Side-chain replacements in an antibody Fv against an antitoxin Xre/MbcA/ParS-like protein

The target is the antitoxin Xre/MbcA/ParS-like toxin-binding domain-containing protein.

Target sequence: MAKQDNVSFMRLVDDVTETVIPQSDFALAVGASERTVQNWSSGQTKPRGDAVRRVLDLVYLVKELREVYTDEGIHIWLQSRNRNLNGRRPLDLLGAGQIDEVLDEVQRVVGGM

Starting Fv, with each chain numbered sequentially: VH: QVQLQESGPGLVKPSETLSLTCTVSGFPVSKSYWHWVRQAPGKGLEWLGVILFGIVTFYNTPFTSRLTISVDTSKNQFSLKLSSVTAADTAVYYCAREKLKFFGHWGQGTLVTVSS VL: EIVLTQSPDFQSVTPKEKVTITCRASQSVRNKLHWYQQKPDQSPKLLIKHASQLASGIPSRFSGSGSGTDFTLTINSLEAEDAATYYCQQTDSLSRTFGQGTKLEIK

Structure prediction before any mutation:
């Protein structure tokens, strides 16, 4: 099993929340409160249980999208209704725990370039 | 196109540190997921660990006390150090790039033998 | 830890036969299951990504199916050059673990 510390998660969360999406959207996408995301960003706590996977999946998705979009473009993409997702916003699907559909759409967008 | 090449000593003495470098061309090492995988003679593939964006590492559980993966962005390289080696660490070592959750690019592999 | 168990460990096969190799995960890996081919003295080569998607340059006689915990690699008409060891890999967890491998030899 891979292991990680608070400082590493702080850097991952900060990388996304400083330039791509605000902490409120990050919290929605990973199913946590804004205060919890703030605590991760400050290094006071780290994700536990299922939150670890959701945080890492969101970071991974952002990393993949950066190959084709600017950080501002990724923010817009996450908040825009997507026809390939049946008119739903990627951000809302992430918050509903449907990361696989979003990752599949990212694969199409990035792999199609 | 992305290419990976492993390099390092082919022979390491027991109890010493195995040190390997993967040189990456065609993509910045700071902007992807980079893995080490090994294969003991006649055995299967064993995932060792990953470095993400040059910042964060995750190691396979048996290796957490002995394994270090690091990055040198100026040389576009990432490296493996495995301490306190024994004959059980004799293997072909591969580096690989992950994109879209699969390993599409692999190095050629380098055999490291642990022997007195 | 997610354990991938392949079946069979070894198979001796005749050219032109259909070959099926299975991979069973100890818990769901969704569609994050990939297949690799490794010939002697070579690096692994990606065959199938995301359970069923054929990788670039791979002959259509290879196919993959399954989701969740049960996955299958199929070679519809075996060619001599398909003698190799085949590995499944899951990338759904933090550990990117491999199955133990299936060796195919030509009779």
């Amino acid at each position: 099993m891979a292991k990680q510390d608070n400082v590493s998660f702080m850097r991952l969360v900060d990388d996304v929340t400083e330039t791509v999406i605000p902490q409120s959207d990050f919290a929605l996408a990973v199913g946590a409160s804004e205060r919890t995301v703030q605590n991760w960003s400050s290094g006071q706590t780290k994700p536990r249980g299922d939150a670890v996977r959701r945080v890492l999946d969101l970071v991974y998705l952002v990393k993949e999208l950066r190959e084709v979009y600017t950080d501002e473009g990724i923010h817009i993409w996450l908040q825009s209704r997507n026809r390939n997702l049946n008119g739903r916003r990627p951000l809302d699907l992430l918050g509903a725990g449907q990361i696989d559909e979003v990752l599949d759409e990212v694969q199409r967008v990035v792999g199609g370039m | 196109q992305v290419q990976l090449q492993e390099s390092g000593p082919g022979l390491v003495k027991p109890s010493e540190t195995l040190s390997l470098t993967c040189t990456v061309s065609g993509f910045p090492v700071s902007k992807s997921y980079w893995h080490w995988v090994r294969q003991a003679p006649g055995k299967g593939l064993e995932w060792l660990g990953v470095i993400l964006f040059g910042i964060v590492t995750f190691y396979n559980t048996p290796f957490t006390s002995r394994l270090t993966i690091s990055v040198d962005t100026s040389k576009n390289q990432f490296s493996l150090k495995l301490s306190s080696v024994t004959a059980a660490d004799t293997a072909v070592y591969y580096c690989a790039r992950e994109k879209l959750k699969f390993f599409g690019h692999w190095g050629q592999g380098t055999l490291v033998t642990v022997s007195s | 830890e997610i354990v991938l168990t392949q079946s069979p460990d070894f198979q001796s096969v005749t050219p032109k036969e259909k070959v099926t190799i299975t991979c069973r995960a100890s818990q769901s890996v969704r569609n994050k299951l990939h297949w690799y081919q490794q010939k002697p003295d070579q690096s692994p080569k990606l065959l199938i990504k995301h359970a069923s998607q054929l990788a670039s340059g791979i002959p259509s006689r290879f196919s993959g199916s399954g989701s969740g915990t049960d996955f299958t690699l199929t070679i519809n008409s075996l060619e001599a050059e398909d003698a190799a060891t085949y590995y499944c890999q899951q990338t759904d967890s933090l550990s990117r673990t491999f199955g133990q491998g299936t060796k195919l030899e030509i009779k």

All structures and binding outcomes described here are computed, and none comes from measurement.

Step 1. The replacement is heavy-chain E98V, and the predicted hold on the target is looser. In CDR-H3, E98 hydrogen-bonds to target Y60 and lies against it. Valine is shorter and has no polar group, and the variant cannot be placed on the target reliably. Loss of the hydrogen bond is a plausible cause. The starting design remains the parent sequence.

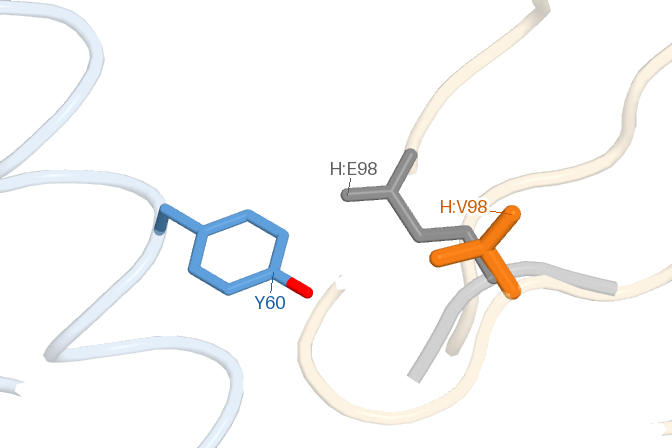
Heavy-chain E98V, laid onto the parent's pose beside target Y60, with the old side chain gray, the new one orange and the target blue. Dashes in these pictures mark polar contacts in a single prediction; some don't hold up in repeat predictions, and the text doesn't count them.

Step 2. Modeling suggests that, upon heavy-chain F58N, the binder loses affinity. The phenylalanine, in CDR-H2, rests against A2 and Q4 near the target's amino terminus. With the small, polar asparagine no dependable binding geometry emerges, which suggests that the nonpolar ring helps seat the loop. F58 stays.

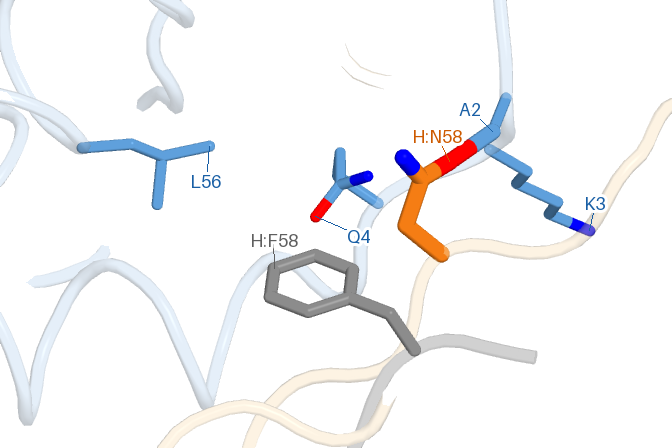
Heavy-chain F58N with target A2, K3, Q4 and L56.

Step 3. The binding prediction for heavy-chain K99G + K101Y is essentially no change. In CDR-H3, glycine gives up the salt bridge from K99 to target E67. Tyrosine replaces the salt bridge from K101 to target D57 with a hydrogen bond and lies against target D57, Y60 and L103, though the backbone bond to Y60 is lost. Hydrogen bonds from heavy-chain L100 to target E64 and light-chain H50 to target Q107 also disappear. The new packing may offset these polar losses. Neither replacement is kept.

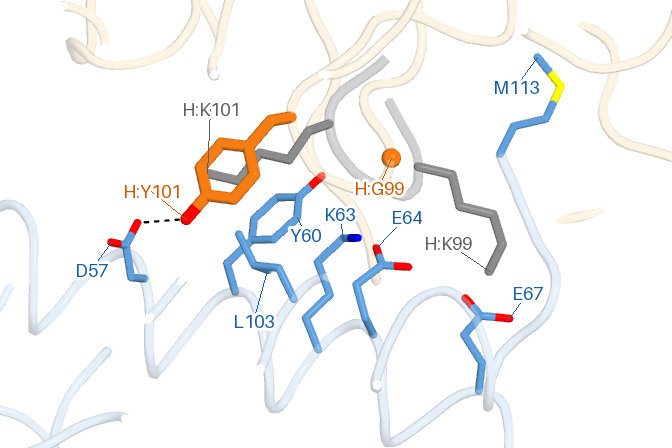
Heavy-chain K99G + K101Y with target residues including D57, Y60, E64, E67 and L103.

Step 4. With light-chain L94F, the computed hold is neither tighter nor looser. This CDR-L3 leucine touches target L56, and phenylalanine extends the contact to target V52. The site appears to accept either hydrophobic side chain without rewarding the larger one, and the parent sequence keeps leucine.

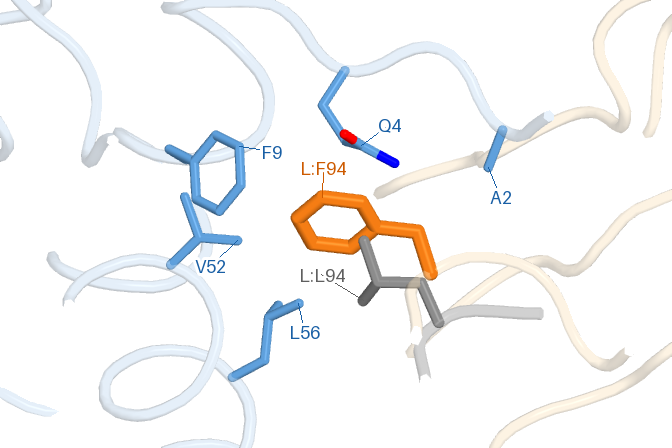
Light-chain L94F with target A2, Q4, F9, V52 and L56.

Step 5. Modeling indicates that the binder retains its affinity upon heavy-chain V56Q. Valine, in CDR-H2, sits against S8 and L12 of a target helix, whereas the longer, polar glutamine meets target V7 instead. One modest contact seems to substitute for another, and the replacement is set aside.

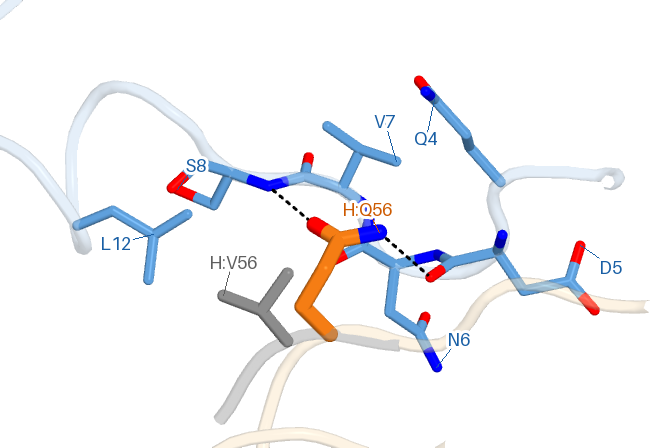
Heavy-chain V56Q with target residues including V7, S8 and L12.

Step 6. The prediction for heavy-chain I55E is a gain in binding. Isoleucine, in CDR-H2, leans on target R11, while glutamate only grazes it. Elsewhere, heavy-chain F27 and E98 lose their packing on target E67 and Y60, respectively, and light-chain Q53 loses its hydrogen bond to target Q107. The contacts therefore do not explain the gain, although a negative charge near arginine may help even without close pairing. I55E enters the parent sequence.

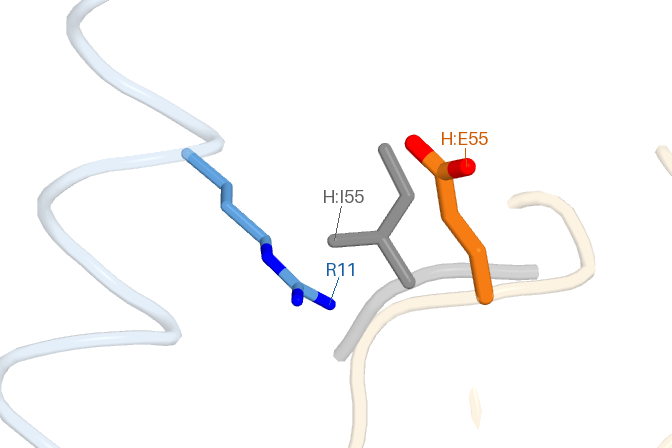
Heavy-chain I55E beside target R11.

Step 7. Heavy-chain K101Y, now made alone, leaves the predicted hold about as tight as before. The lysine's salt bridge to target D57 again becomes a hydrogen bond, and the ring settles against target Y60 and L103. Charge pairing and aromatic packing seem to be of similar worth here. The parent sequence retains lysine.

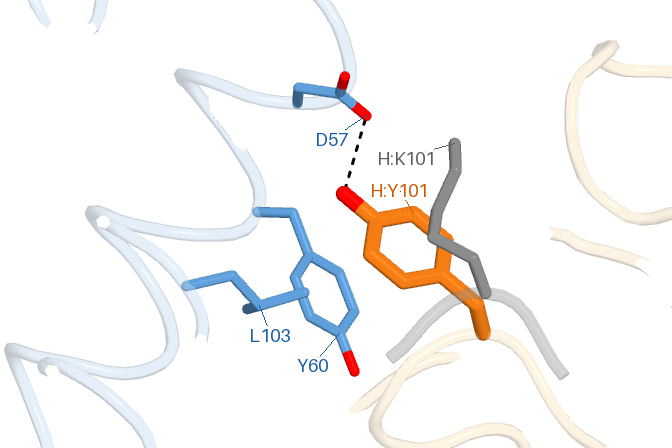
Heavy-chain K101Y with target D57, Y60 and L103.

Step 8. Upon heavy-chain F58E, the modeled affinity falls. In the current parent, F58 only brushes target F9, L12 and L56, and the glutamate variant yields no trustworthy complex. All three neighbors are hydrophobic, so a carboxylate is probably a poor substitute for the ring. The replacement is dropped.

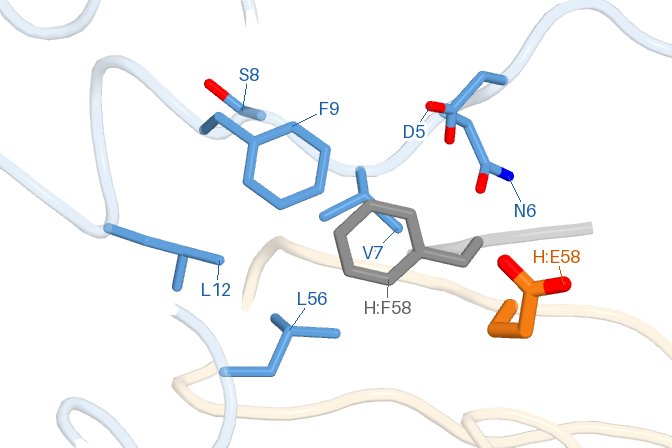
Heavy-chain F58E with target residues including S8, F9, L12 and L56.

Step 9. The computed result for heavy-chain F58H is a large loss of binding. Histidine preserves a flat ring but is smaller and more polar than phenylalanine, and the binder's placement again becomes uncertain. Aromatic character alone appears insufficient, though the light contacts of F58 do not account for so large an effect. The parent sequence is unchanged.

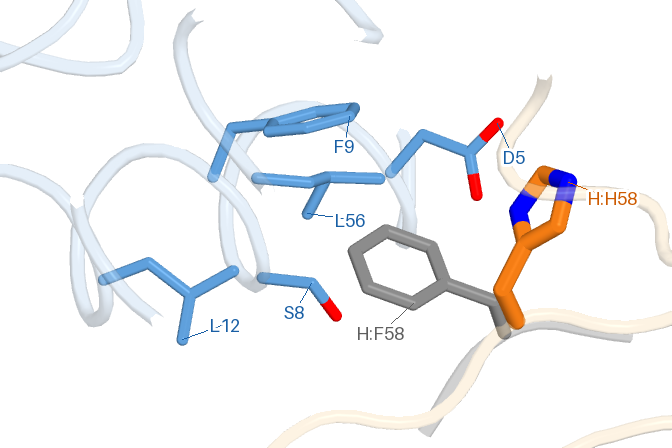
Heavy-chain F58H, laid onto the parent's pose, with target residues including F9, L12 and L56.

Step 10. The replacement is heavy-chain F58Y, and the expected hold is looser. Tyrosine rests on target Q4, whereas phenylalanine lies at the edge of target F9, L12 and L56. Only a hydroxyl distinguishes the two. Asparagine, glutamate, histidine and tyrosine all add polarity and all fare worse, so the position seems to need a nonpolar side chain. F58 is retained.

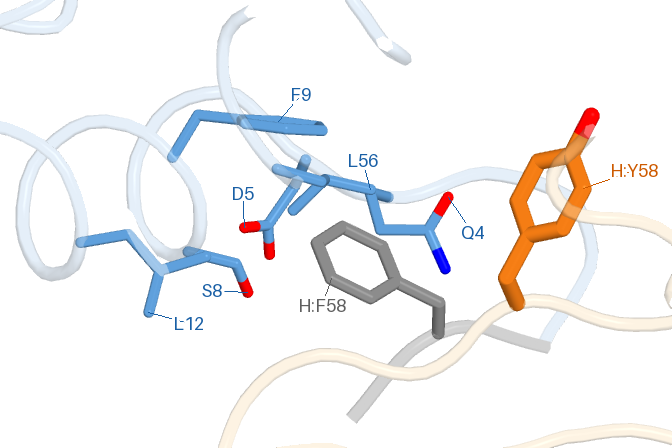
Heavy-chain F58Y with target residues including Q4, F9, L12 and L56.

Step 11. Modeling suggests that affinity holds steady upon light-chain R30Q. This CDR-L1 arginine forms salt bridges with target D57 and D100 but also presses against the like-charged target R53. Glutamine scarcely reaches R53 or D100, so attraction and repulsion may be removed in similar measure. Heavy-chain E55 meanwhile gains contacts with target S8, R11 and L12, which could also compensate. The replacement is not carried forward.

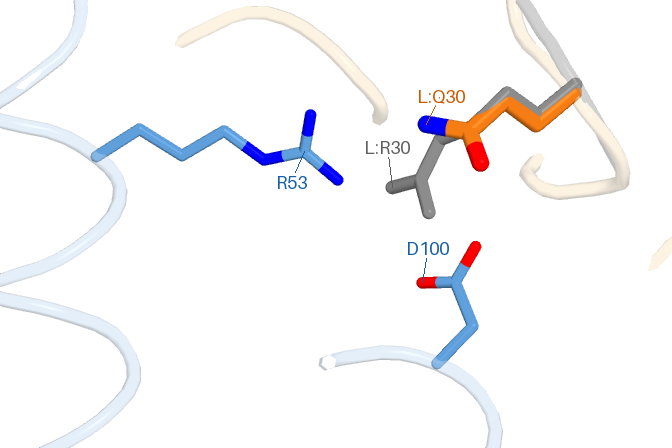
Light-chain R30Q with target R53 and D100, the parent binder laid onto the variant's pose.

Step 12. The binding prediction for heavy-chain L100F + light-chain R30K is a large gain. In CDR-H3, leucine makes a backbone hydrogen bond to target Y60 and touches target Q107. Phenylalanine keeps that bond and spreads across target Y60, E64, V106, Q107 and V110, spanning two helical segments. Light-chain K30 keeps the salt bridge to target D100, loses the one to D57 and stays near R53. Heavy-chain K99 also gains a salt bridge to target E64. The broader packing is an attractive explanation, but this step alone cannot separate the replacements. Both join the parent sequence.

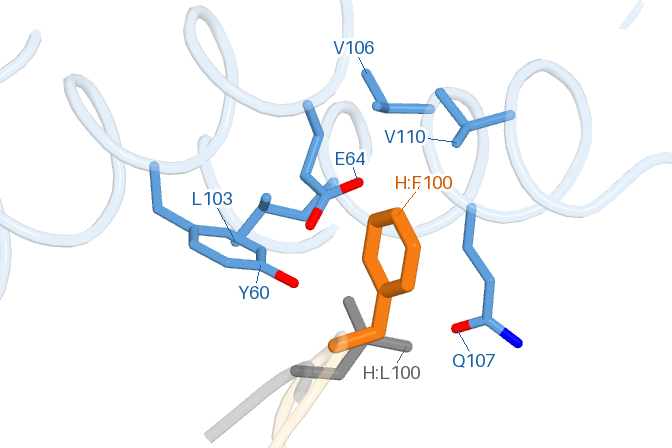
Heavy-chain L100F with target Y60, E64, L103, V106, Q107 and V110.

Step 13. With heavy-chain V56L, the predicted hold is tighter. Valine at this stage contacts target F9, and leucine reaches target D5 and S8 as well. The longer nonpolar side chain presumably fits more fully against this helix. A hydrogen bond also appears between light-chain N31 and target D104, while heavy-chain K99 and light-chain L94 lose some packing. V56L is carried forward.

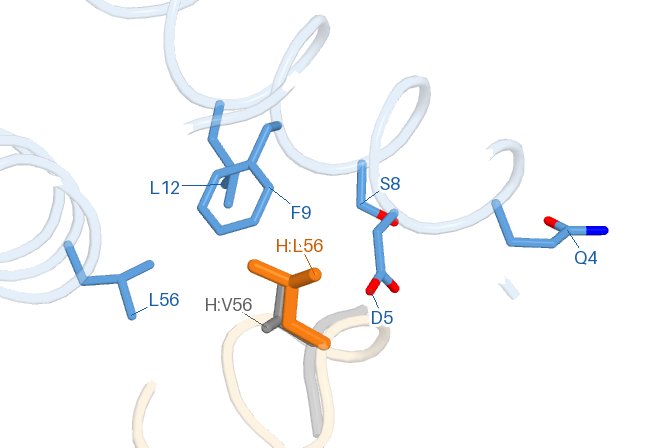
Heavy-chain V56L with target residues including D5, S8, F9 and L12.

Step 14. Modeling suggests that, upon heavy-chain F100L, the binder loses much of its affinity. In the parent, the ring covers target Y60, E64, L103, V106, Q107 and V110. Leucine preserves the backbone bond to Y60 but lies against only E64 and Q107. Salt bridges to target E67 form from heavy-chain R97 and K99 in place of one from heavy-chain K31, without making up the difference. Because light-chain K30 is still present, this reversal isolates the phenylalanine, whose value probably lies in covering the hydrophobic patch. F100 stays.

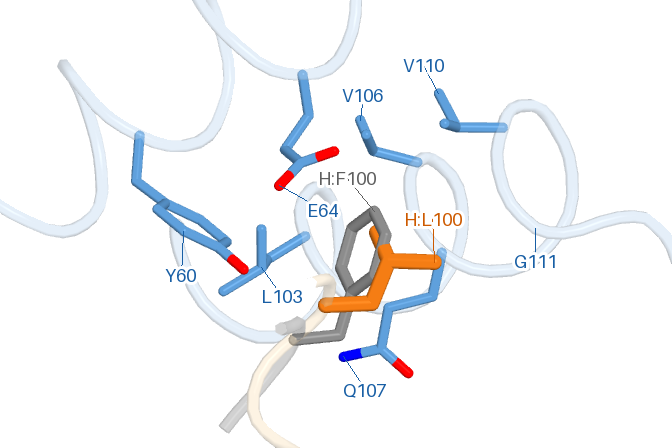
Heavy-chain F100L with target residues including Y60, L103, V106, Q107 and V110.

Step 15. The prediction for heavy-chain K99G + F100L is a large loss of binding. K99 only skims target Y60 and E64 in the parent, so glycine removes little direct contact. Leucine keeps the backbone bond and meets target Y60 and Q107, but no longer covers E64, L103, V106 or V110. Since F100L alone causes a large loss, the missing ring is likely sufficient to explain this one. Neither replacement is kept.

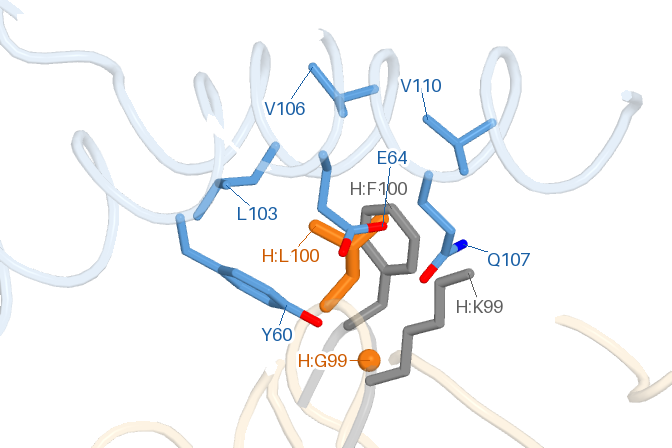
Heavy-chain K99G + F100L with target Y60, E64, L103, V106, Q107 and V110.

The best design of the series carries heavy-chain I55E + V56L + L100F and light-chain R30K. It is predicted to bind far better than the starting design, and its interface is modeled with confidence.

Final sequence: VH: QVQLQESGPGLVKPSETLSLTCTVSGFPVSKSYWHWVRQAPGKGLEWLGVILFGELTFYNTPFTSRLTISVDTSKNQFSLKLSSVTAADTAVYYCAREKFKFFGHWGQGTLVTVSS VL: EIVLTQSPDFQSVTPKEKVTITCRASQSVKNKLHWYQQKPDQSPKLLIKHASQLASGIPSRFSGSGSGTDFTLTINSLEAEDAATYYCQQTDSLSRTFGQGTKLEIK

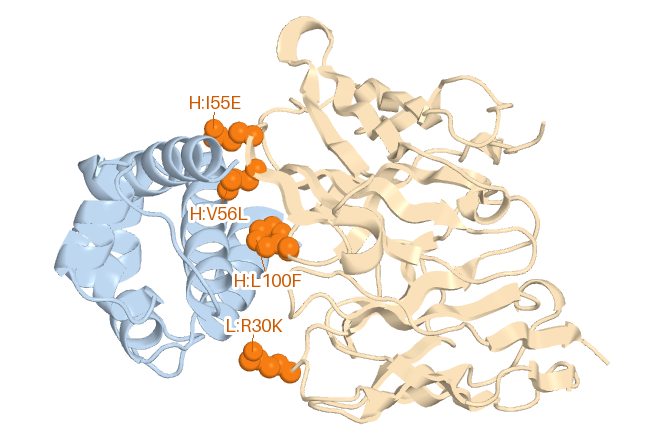
The whole final complex, with the target pale blue, the binder pale orange and the side chains that differ from the start as orange spheres.

The predictions favor a binder that covers the target's nonpolar helical surfaces with its heavy-chain loops. Heavy-chain position 100 does much better with phenylalanine than leucine, reaching from target Y60 across L103, V106 and V110, while heavy-chain Y33 and F53 also lie against Y60. In CDR-H2, the preferred residues are phenylalanine at 58, which ends up against target V52 and L56, leucine at 56 against target D5, S8 and F9, and glutamate at 55, which in the final model pairs with target R11 and hydrogen-bonds to S8.

Around this core, lysines meet the target's acidic residues: heavy-chain K31 and K101 pair with E67 and D57, and light-chain K30 and K32 with D100 and D104. Where tested, such charges appear negotiable, since heavy-chain K101Y and light-chain R30Q each leave predicted binding about the same. Extra bulk at light-chain 94 likewise brings no benefit. What the predictions disfavor is a polar or charged side chain at heavy-chain 58, leucine in place of the ring at heavy-chain 100 and, at least in the starting design, valine in place of heavy-chain E98.